The chemical problem at this site on ribosomal protein S10 from Nitzschia is a mixed surface: leucines and isoleucines lie among lysines, an arginine and a glutamate, spread over helix, loop and strand. A nanobody has to cover the greasy side chains while accommodating the charges beside them.

Target: MNFKKIKIKLEAFEYSALYLSEKKFINTILKNSLILARLSIINLPVEKKIYCVLRSPHTDKDSREHFEMKKHKKIIYIFYKSNLSIINLLQNTDLKPGVSCSIESF

Starting nanobody: QVQLQESGGGLVQPGGSLRLSCAASGSIASLDTMGWYRQAPGKQRELVAAIYRERYTAYADSVKGRFTISRDNAKNTVYLQMNSLKPEDTAVYYCTAPGEYDPDDYWGQGTQVTVSS

Predicted starting complex, target first:
Amino acid sequence: MNFKKIKIKLEAFEYSALYLSEKKFINTILKNSLILARLSIINLPVEKKIYCVLRSPHTDKDSREHFEMKKHKKIIYIFYKSNLSIINLLQNTDLKPGVSCSIESF
Amino acid sequence: QVQLQESGGGLVQPGGSLRLSCAASGSIASLDTMGWYRQAPGKQRELVAAIYRERYTAYADSVKGRFTISRDNAKNTVYLQMNSLKPEDTAVYYCTAPGEYDPDDYWGQGTQVTVSS
């Protein structure tokens, strides 16, 4: 059995942008289902990032303001059995602004 | 081993509707991706619709708005609702799922759909 594995990692602070970009990848992959052996979507834990902003000239943490940003992360695994490279197809997928994407082939 | 069995094909007039079913059987715990392909005489197989779990669907441009893929995971069954059928939809329709081995995709035996007045 000669599988190839592609890992697509998507990250965004705006969940709606992440979801729409995920949908675009999945729709592209499903249209080429004969190329793919299996498709898996994994939701990674939300990464919370906390930013502190000082409101006064002193560093008293009780007077600090902070805000929280949630970084949403998903992985799409593609397991396929063809020697055809689908990386160009995936790289041409148009992502929403603010979405970071990494594609690894194994 | 997984077996896929299509049903629901037949003869229908243009503008009519059919609902195809694909029952999966065997020792597979789940099939995340399933789809429908069709093959008209003298043509290559073409994708009609695909579904991932119950969440994501894709359709060929020629059938968008007319066909709907769905599934019932409790019954391991995928459906293709075909509305507003046209003579060019005439083909053998195959249920498919990705396999893990060569020759490696699971395919049903096919069900004939004929759209003719």
């Amino acid at each position: 059995m000669n599988f190839k594995k592609i890992k697509i990692k998507l990250e965004a602070f705006e969940y709606s942008a992440l979801y729409l970009s995920e949908k675009k990848f999945i729709n592209t992959i499903l249209k080429n289902s004969l190329i793919l052996a299996r498709l898996s979507i994994i939701n990674l834990p939300v990464e919370k990032k906390i930013y502190c902003v000082l409101r006064s000239p002193h560093t008293d943490k009780d007077s600090r303001e902070h805000f929280e940003m949630k970084k949403h992360k998903k992985i799409i695994y593609i397991f396929y059995k063809s020697n055809l490279s689908i990386i160009n197809l995936l790289q041409n997928t148009d992502l929403k602004p603010g979405v970071s994407c990494s594609i690894e082939s194994f | 081993q997984v077996q896929l069995q299509e049903s629901g094909g037949g003869l229908v007039q243009p503008g009519g509707s059919l609902r195809l079913s694909c029952a999966a059987s065997g020792s597979i715990a789940s099939l995340d991706t399933m789809g429908w392909y069709r093959q008209a005489p003298g043509k290559q197989r073409e994708l009609v619709a695909a579904i991932y779990r119950e969440r994501y669907t894709a359709y060929a441009d020629s059938v968008k708005g007319r066909f709907t893929i769905s599934r019932d995971n409790a019954k391991n069954t995928v459906y293709l609702q075909m509305n507003s059928l046209k003579p060019e939809d005439t083909a053998v329709y195959y249920c498919t799922a990705p396999g893990e081995y060569d020759p490696d995709d699971y395919w049903g035996q096919g069900t004939q759909v004929t759209v003719s007045s």

All structures here are computed, and every change in binding is a prediction, not a measurement. Numbering runs sequentially along each chain rather than by an antibody scheme. Each mutant is compared with the parent, the best design up to that point.

The first mutant changes alanine 50 to leucine and glutamate 100 to aspartate, and is predicted to bind more weakly. In the parent, Ala50 in CDR2 rests against target Leu30, and Glu100 in CDR3 forms a salt bridge with target Arg38. The mutant cannot be placed reliably. Leucine may crowd Leu30, or the shorter acid may fall short of Arg38.

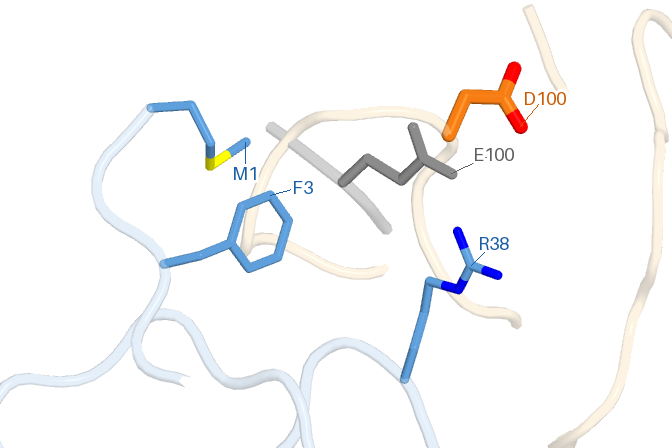
Glutamate 100 to aspartate, overlaid on the parent's pose near target Phe3 and Arg38, with the old side chain gray, the new one orange and target residues blue. Only one of the repeated predictions is pictured each time, with dashes for its possible hydrogen bonds; the discussion ignores those that don't recur across predictions.

Isoleucine 51 to phenylalanine with tyrosine 59 to threonine is expected to hurt badly. Of these CDR2 residues, Ile51 has no lasting target contact and Tyr59 only grazes target Lys31. The mutant's position is uncertain, and such sparse contacts do not explain the loss.

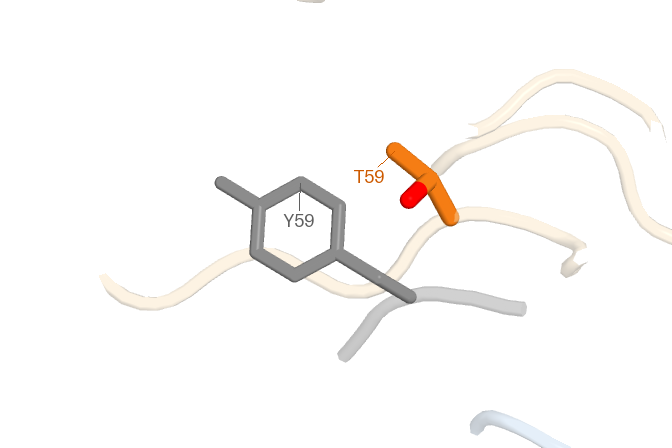
Tyrosine 59 to threonine, with no target residue near enough to draw.

Changing tyrosine 52 to isoleucine and proline 98 to valine is predicted to weaken binding sharply. The parent's Tyr52, in CDR2, lies on target strand residues Leu39 and Ile41, while Pro98, in CDR3, meets target Leu36, Ala37 and Arg38. Both contact patches are altered at once, and no dependable arrangement emerges.

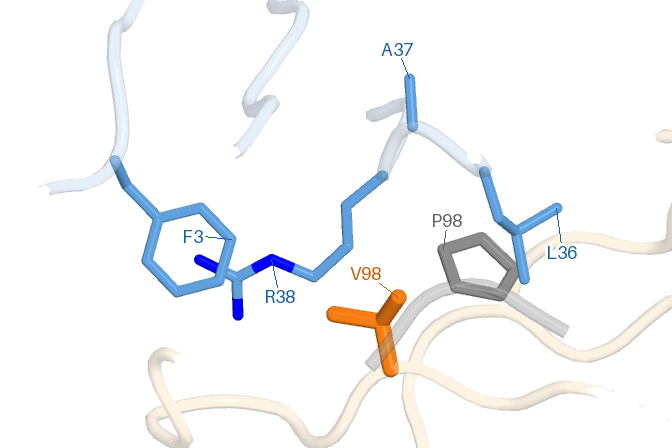
Proline 98 to valine beside target Phe3, Leu36, Ala37 and Arg38.

With isoleucine 51 to asparagine and threonine 57 to isoleucine, the nanobody is predicted to bind worse. Thr57 in CDR2 only brushes target Asn27 and Leu30, and the mutant has no trustworthy placement. Ile51 might support the loop from within, but the contacts cannot establish that.

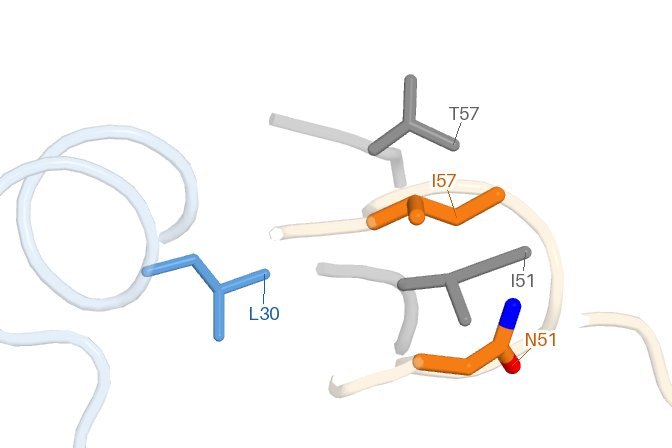
Threonine 57 to isoleucine and isoleucine 51 to asparagine, with target Leu30.

Aspartate 32 to glutamate together with aspartate 104 to glutamate leaves predicted binding about the same. Binder position 32, in CDR1, skims target Leu39 with either acid. In CDR3, Asp104's salt bridge to target Lys81 dwindles to a faint contact, suggesting that this pairing contributes little.

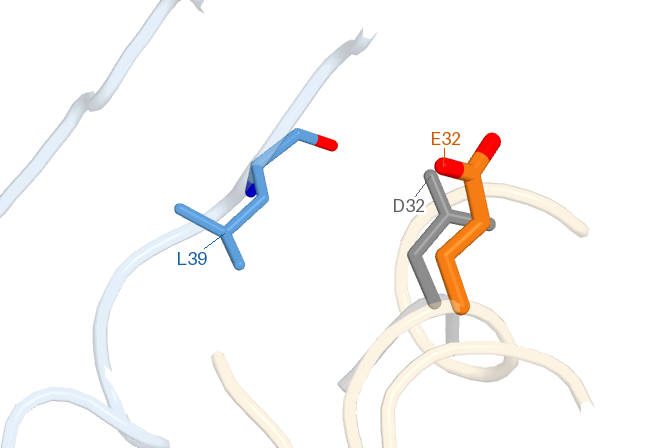
Aspartate 32 to glutamate next to target Leu39.

The mutant carrying tyrosine 52 to valine and proline 98 to isoleucine is predicted to bind far more weakly. Branched aliphatic side chains again replace the rings that meet the target from Leu36 to Ile41, and again the complex is unresolved. Valine may be too small to cover what Tyr52 covers, though neither edit is tested alone.

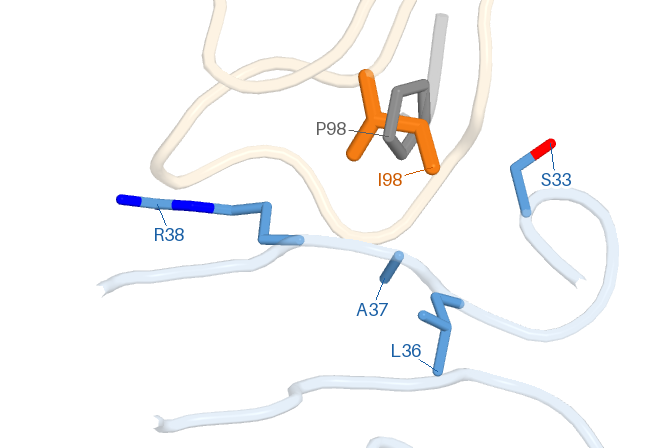
Proline 98 to isoleucine, overlaid on the parent's pose near target Leu36, Ala37 and Arg38.

Aspartate 32 to asparagine plus aspartate 105 to tyrosine is predicted to bind more tightly. Both acids hardly reached the target. Asn32 now leans on target Arg38 and hydrogen-bonds to the Leu39 backbone. Tyr105, in CDR3, covers target Ile35 and Leu36 and bonds to the Leu36 backbone. Binder Thr33 and Tyr52 also gain backbone hydrogen bonds, to target Ala37 and Leu39 respectively. Neutral polar groups and an aromatic ring plausibly suit this stretch of exposed backbone and greasy side chains better than carboxylates, which are costly to strip of water. The edits share the credit, and this mutant becomes the parent.

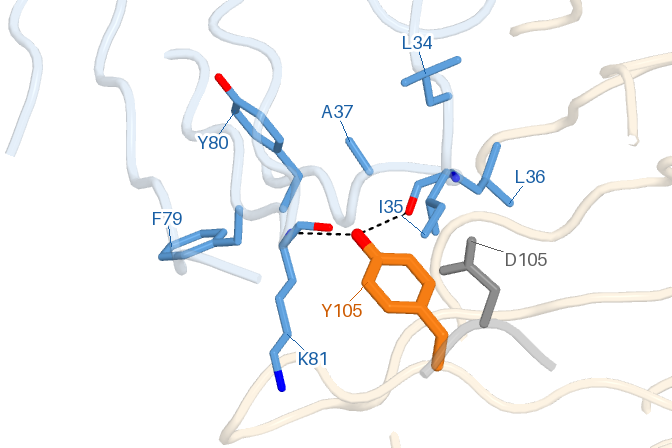
Aspartate 105 to tyrosine among target Ile35, Leu36, Phe79 and Lys81.

Proline 98 to valine and proline 103 to methionine are together expected to help. Val98 keeps proline's contact with target Arg38 but gives up Leu36, which binder Tyr37 and Thr96 now meet. In CDR3, Pro103 touched target Phe3; Met103 reaches Arg38 and Phe79, while Tyr105 picks up Phe3. Flexible methionine probably fits well between an aromatic ring and arginine's hydrocarbon stem. The bridge from binder Asp104 to target Lys81 disappears. Both edits carry forward into the new parent. Valine's presence here hints that the earlier loss with Val98 came from replacing Tyr52, although the background differs.

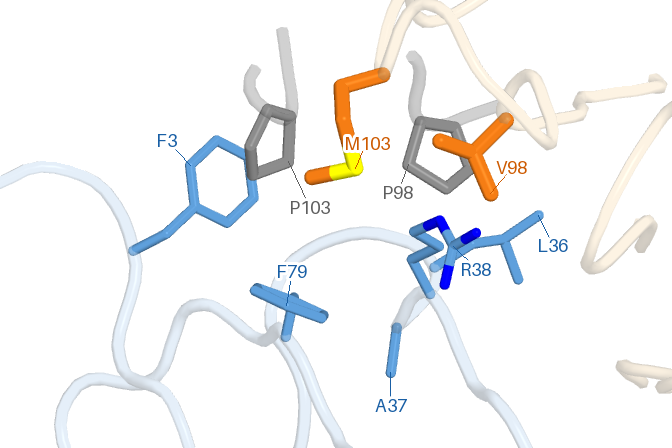
Proline 98 to valine and proline 103 to methionine, with target Phe3, Leu36, Arg38 and Phe79.

Glutamate 54 to alanine with tyrosine 56 to phenylalanine is predicted to bind much worse. In CDR2, position 54 stays clear of the target either way. The parent's Tyr56 lies against target Tyr19, Glu22, Lys23, Ile26 and Ile41 and hydrogen-bonds to Glu22. Phe56 loses that bond and the Lys23 contact, and binder Arg53 lets go of the target's Ile41 backbone. A new salt bridge from binder Arg55 to Glu22 apparently cannot compensate.

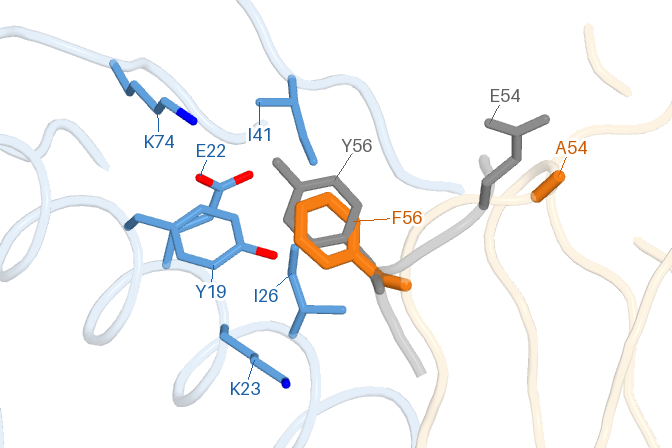
Tyrosine 56 to phenylalanine and glutamate 54 to alanine, with target Tyr19, Glu22, Lys23 and Ile26.

Pairing tyrosine 56 to phenylalanine with tyrosine 59 to arginine is expected to hurt greatly. Arg59, like the tyrosine, only grazes target Lys31. The nanobody shifts: Phe56 meets target Ile26, Leu39 and Ile41 but leaves Glu22, and Asn32 loses its hold on Arg38 and Leu39. The missing hydroxyl may have helped hold the ring against the helix.

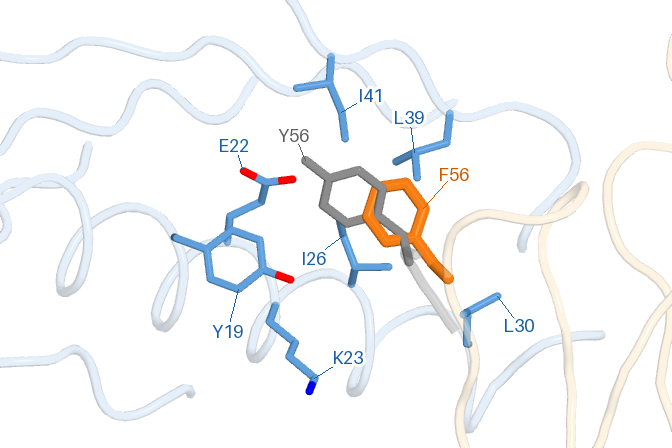
Tyrosine 56 to phenylalanine near target Glu22, Ile26, Leu39 and Ile41.

Tyrosine 52 to histidine alongside tyrosine 56 to phenylalanine is predicted to weaken binding severely. His52 retains the bond to the target's Leu39 backbone, but its smaller ring no longer covers Ile41. Phe56 again has no bond to target Glu22, and binder Glu100 loses its bridge to Arg38. The recurring losses with Phe56 implicate the hydroxyl, though a second edit is always present.

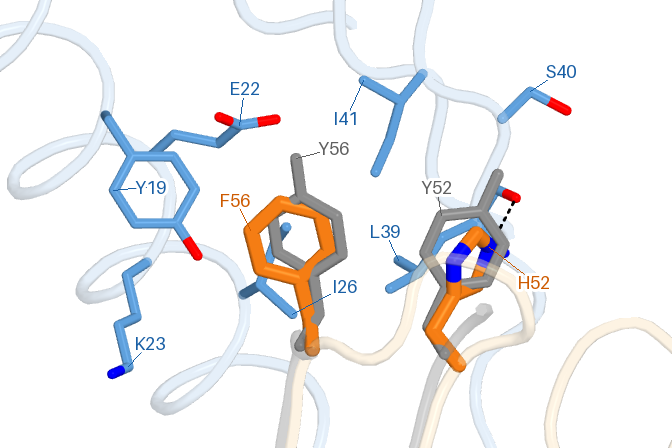
Tyrosine 56 to phenylalanine and tyrosine 52 to histidine, with target Glu22, Leu39 and Ile41.

After glycine 35 to glutamate and tyrosine 52 to aspartate, the mutant is predicted to bind far worse. It docks differently altogether. Gly35, in CDR1, lay at the edge of target Leu36, whereas Glu35 pairs with target Tyr19 and Lys23. Asp52 abandons target Leu39 and Ile41 and merely skims Tyr15. Acids seem ill suited to the hydrophobic surface these positions originally faced.

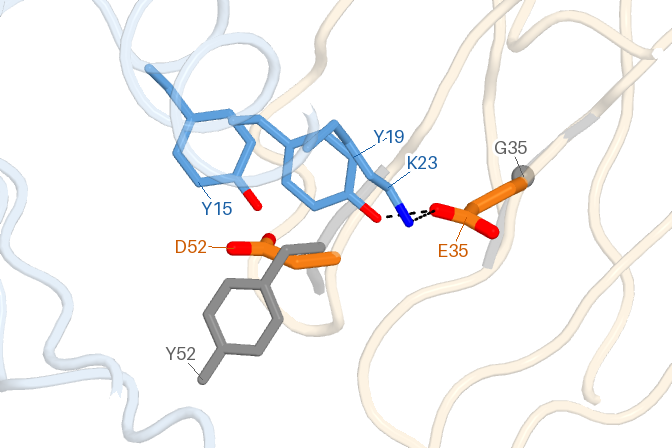
Tyrosine 52 to aspartate and glycine 35 to glutamate, with the parent overlaid on the new pose near target Tyr15, Tyr19 and Lys23.

Tyrosine 52 to histidine combined with glycine 99 to serine is predicted to bind more weakly. Ser99 in CDR3 brushes target Arg38, much as glycine did. His52 still touches target Leu39 but loses the backbone bond and Ile41, and Glu100's salt bridge goes too. Histidine is probably too small and polar to stand in for tyrosine here.

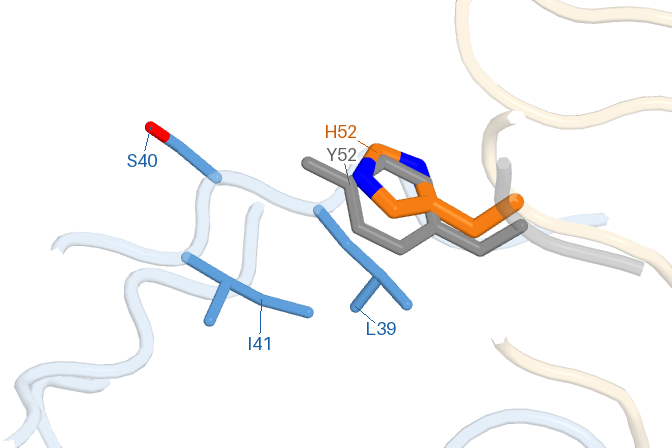
Tyrosine 52 to histidine beside target Leu39, Ser40 and Ile41.

A mutant with tyrosine 52 to isoleucine and glycine 99 to asparagine is expected to hurt binding considerably. No convincing complex forms. Isoleucine cannot supply Tyr52's side-chain hydrogen bonding or its flat face over target Leu39 and Ile41. Replacing glycine near target Arg38 may also restrict CDR3.

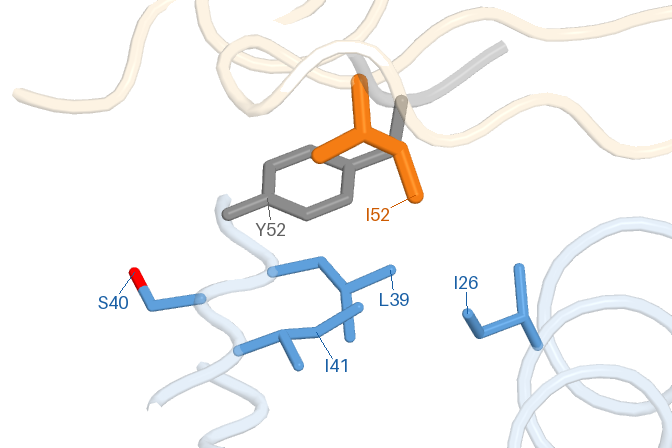
Tyrosine 52 to isoleucine near target Ile26, Leu39 and Ile41.

Glycine 99 to leucine and methionine 103 to lysine are predicted to weaken binding markedly. The nanobody slides, leaving Leu99 just touching target Ala37 and Lys81. Lys103 gives up methionine's contacts with target Arg38 and Phe79, and Asn32 loses its bond to Leu39. A positive charge near Arg38 is a plausible cause, as is the added bulk at 99.

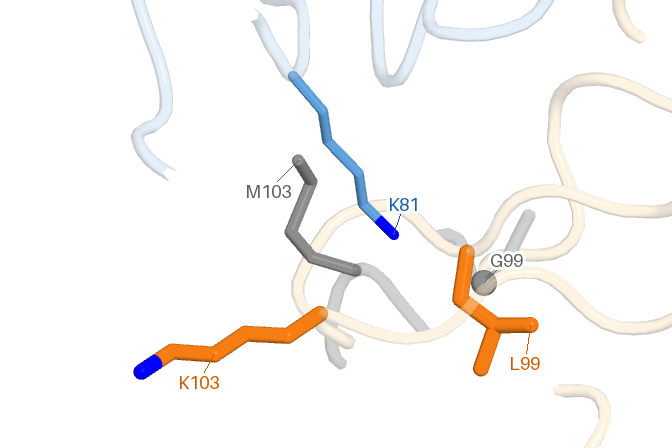
Methionine 103 to lysine and glycine 99 to leucine, with the parent overlaid on the new pose near target Lys81.

Glycine 35 to methionine with tyrosine 56 to lysine is predicted to bind much more weakly, and its placement is uncertain. Lysine could in principle pair with target Glu22, but it lacks the ring that spanned Tyr19, Ile26 and Ile41, and it would sit near Lys23. Methionine may also crowd target Leu36.

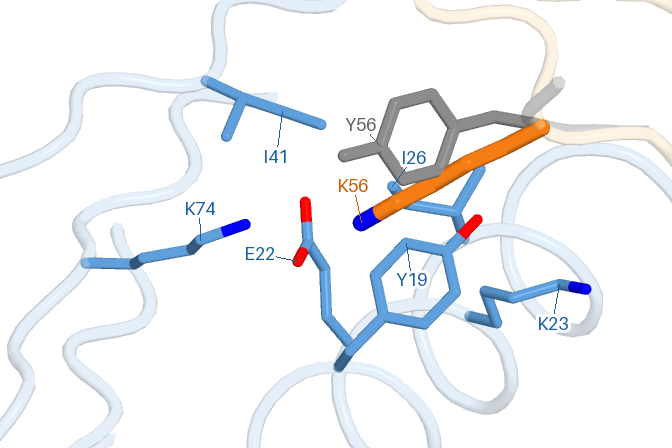
Tyrosine 56 to lysine, overlaid on the parent's pose near target Tyr19, Glu22, Lys23 and Ile26.

The best design overall carries aspartate 32 to asparagine, proline 98 to valine, proline 103 to methionine and aspartate 105 to tyrosine. It is predicted to bind far more tightly than the starting nanobody, with moderate confidence in the modelled interface.

Final nanobody: QVQLQESGGGLVQPGGSLRLSCAASGSIASLNTMGWYRQAPGKQRELVAAIYRERYTAYADSVKGRFTISRDNAKNTVYLQMNSLKPEDTAVYYCTAVGEYDMDYYWGQGTQVTVSS

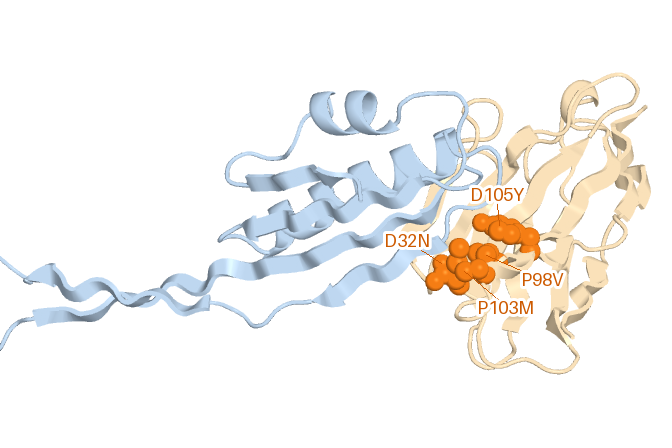
The final complex, with the target pale blue, the binder pale orange and side chains that differ from the start as orange spheres.

The predictions favor a binder that hydrogen-bonds along the target's backbone from Leu36 to Ile41 while covering the hydrophobic side chains nearby. On the binder, that means neutral polar Asn32 and Thr33, Arg53 bonding to target Ile41, and three tyrosines: Tyr52 over target Leu39 and Ile41, Tyr56 against the helix and bonded to Glu22, and Tyr105 over Phe3, Ile35 and Leu36. Nonpolar Val98 and Met103 flank target Arg38. Binder Glu100 pairs with that arginine, and binder Asp61 with target Lys31.

The predictions argue against replacing Tyr52 or Tyr56, even with smaller rings, against enlarging Gly35, Ala50 or Gly99, and against disturbing Ile51 or putting lysine at 103. Because every edit comes with a partner, each of these preferences is an inference, best supported at the binder's Tyr52 and Tyr56.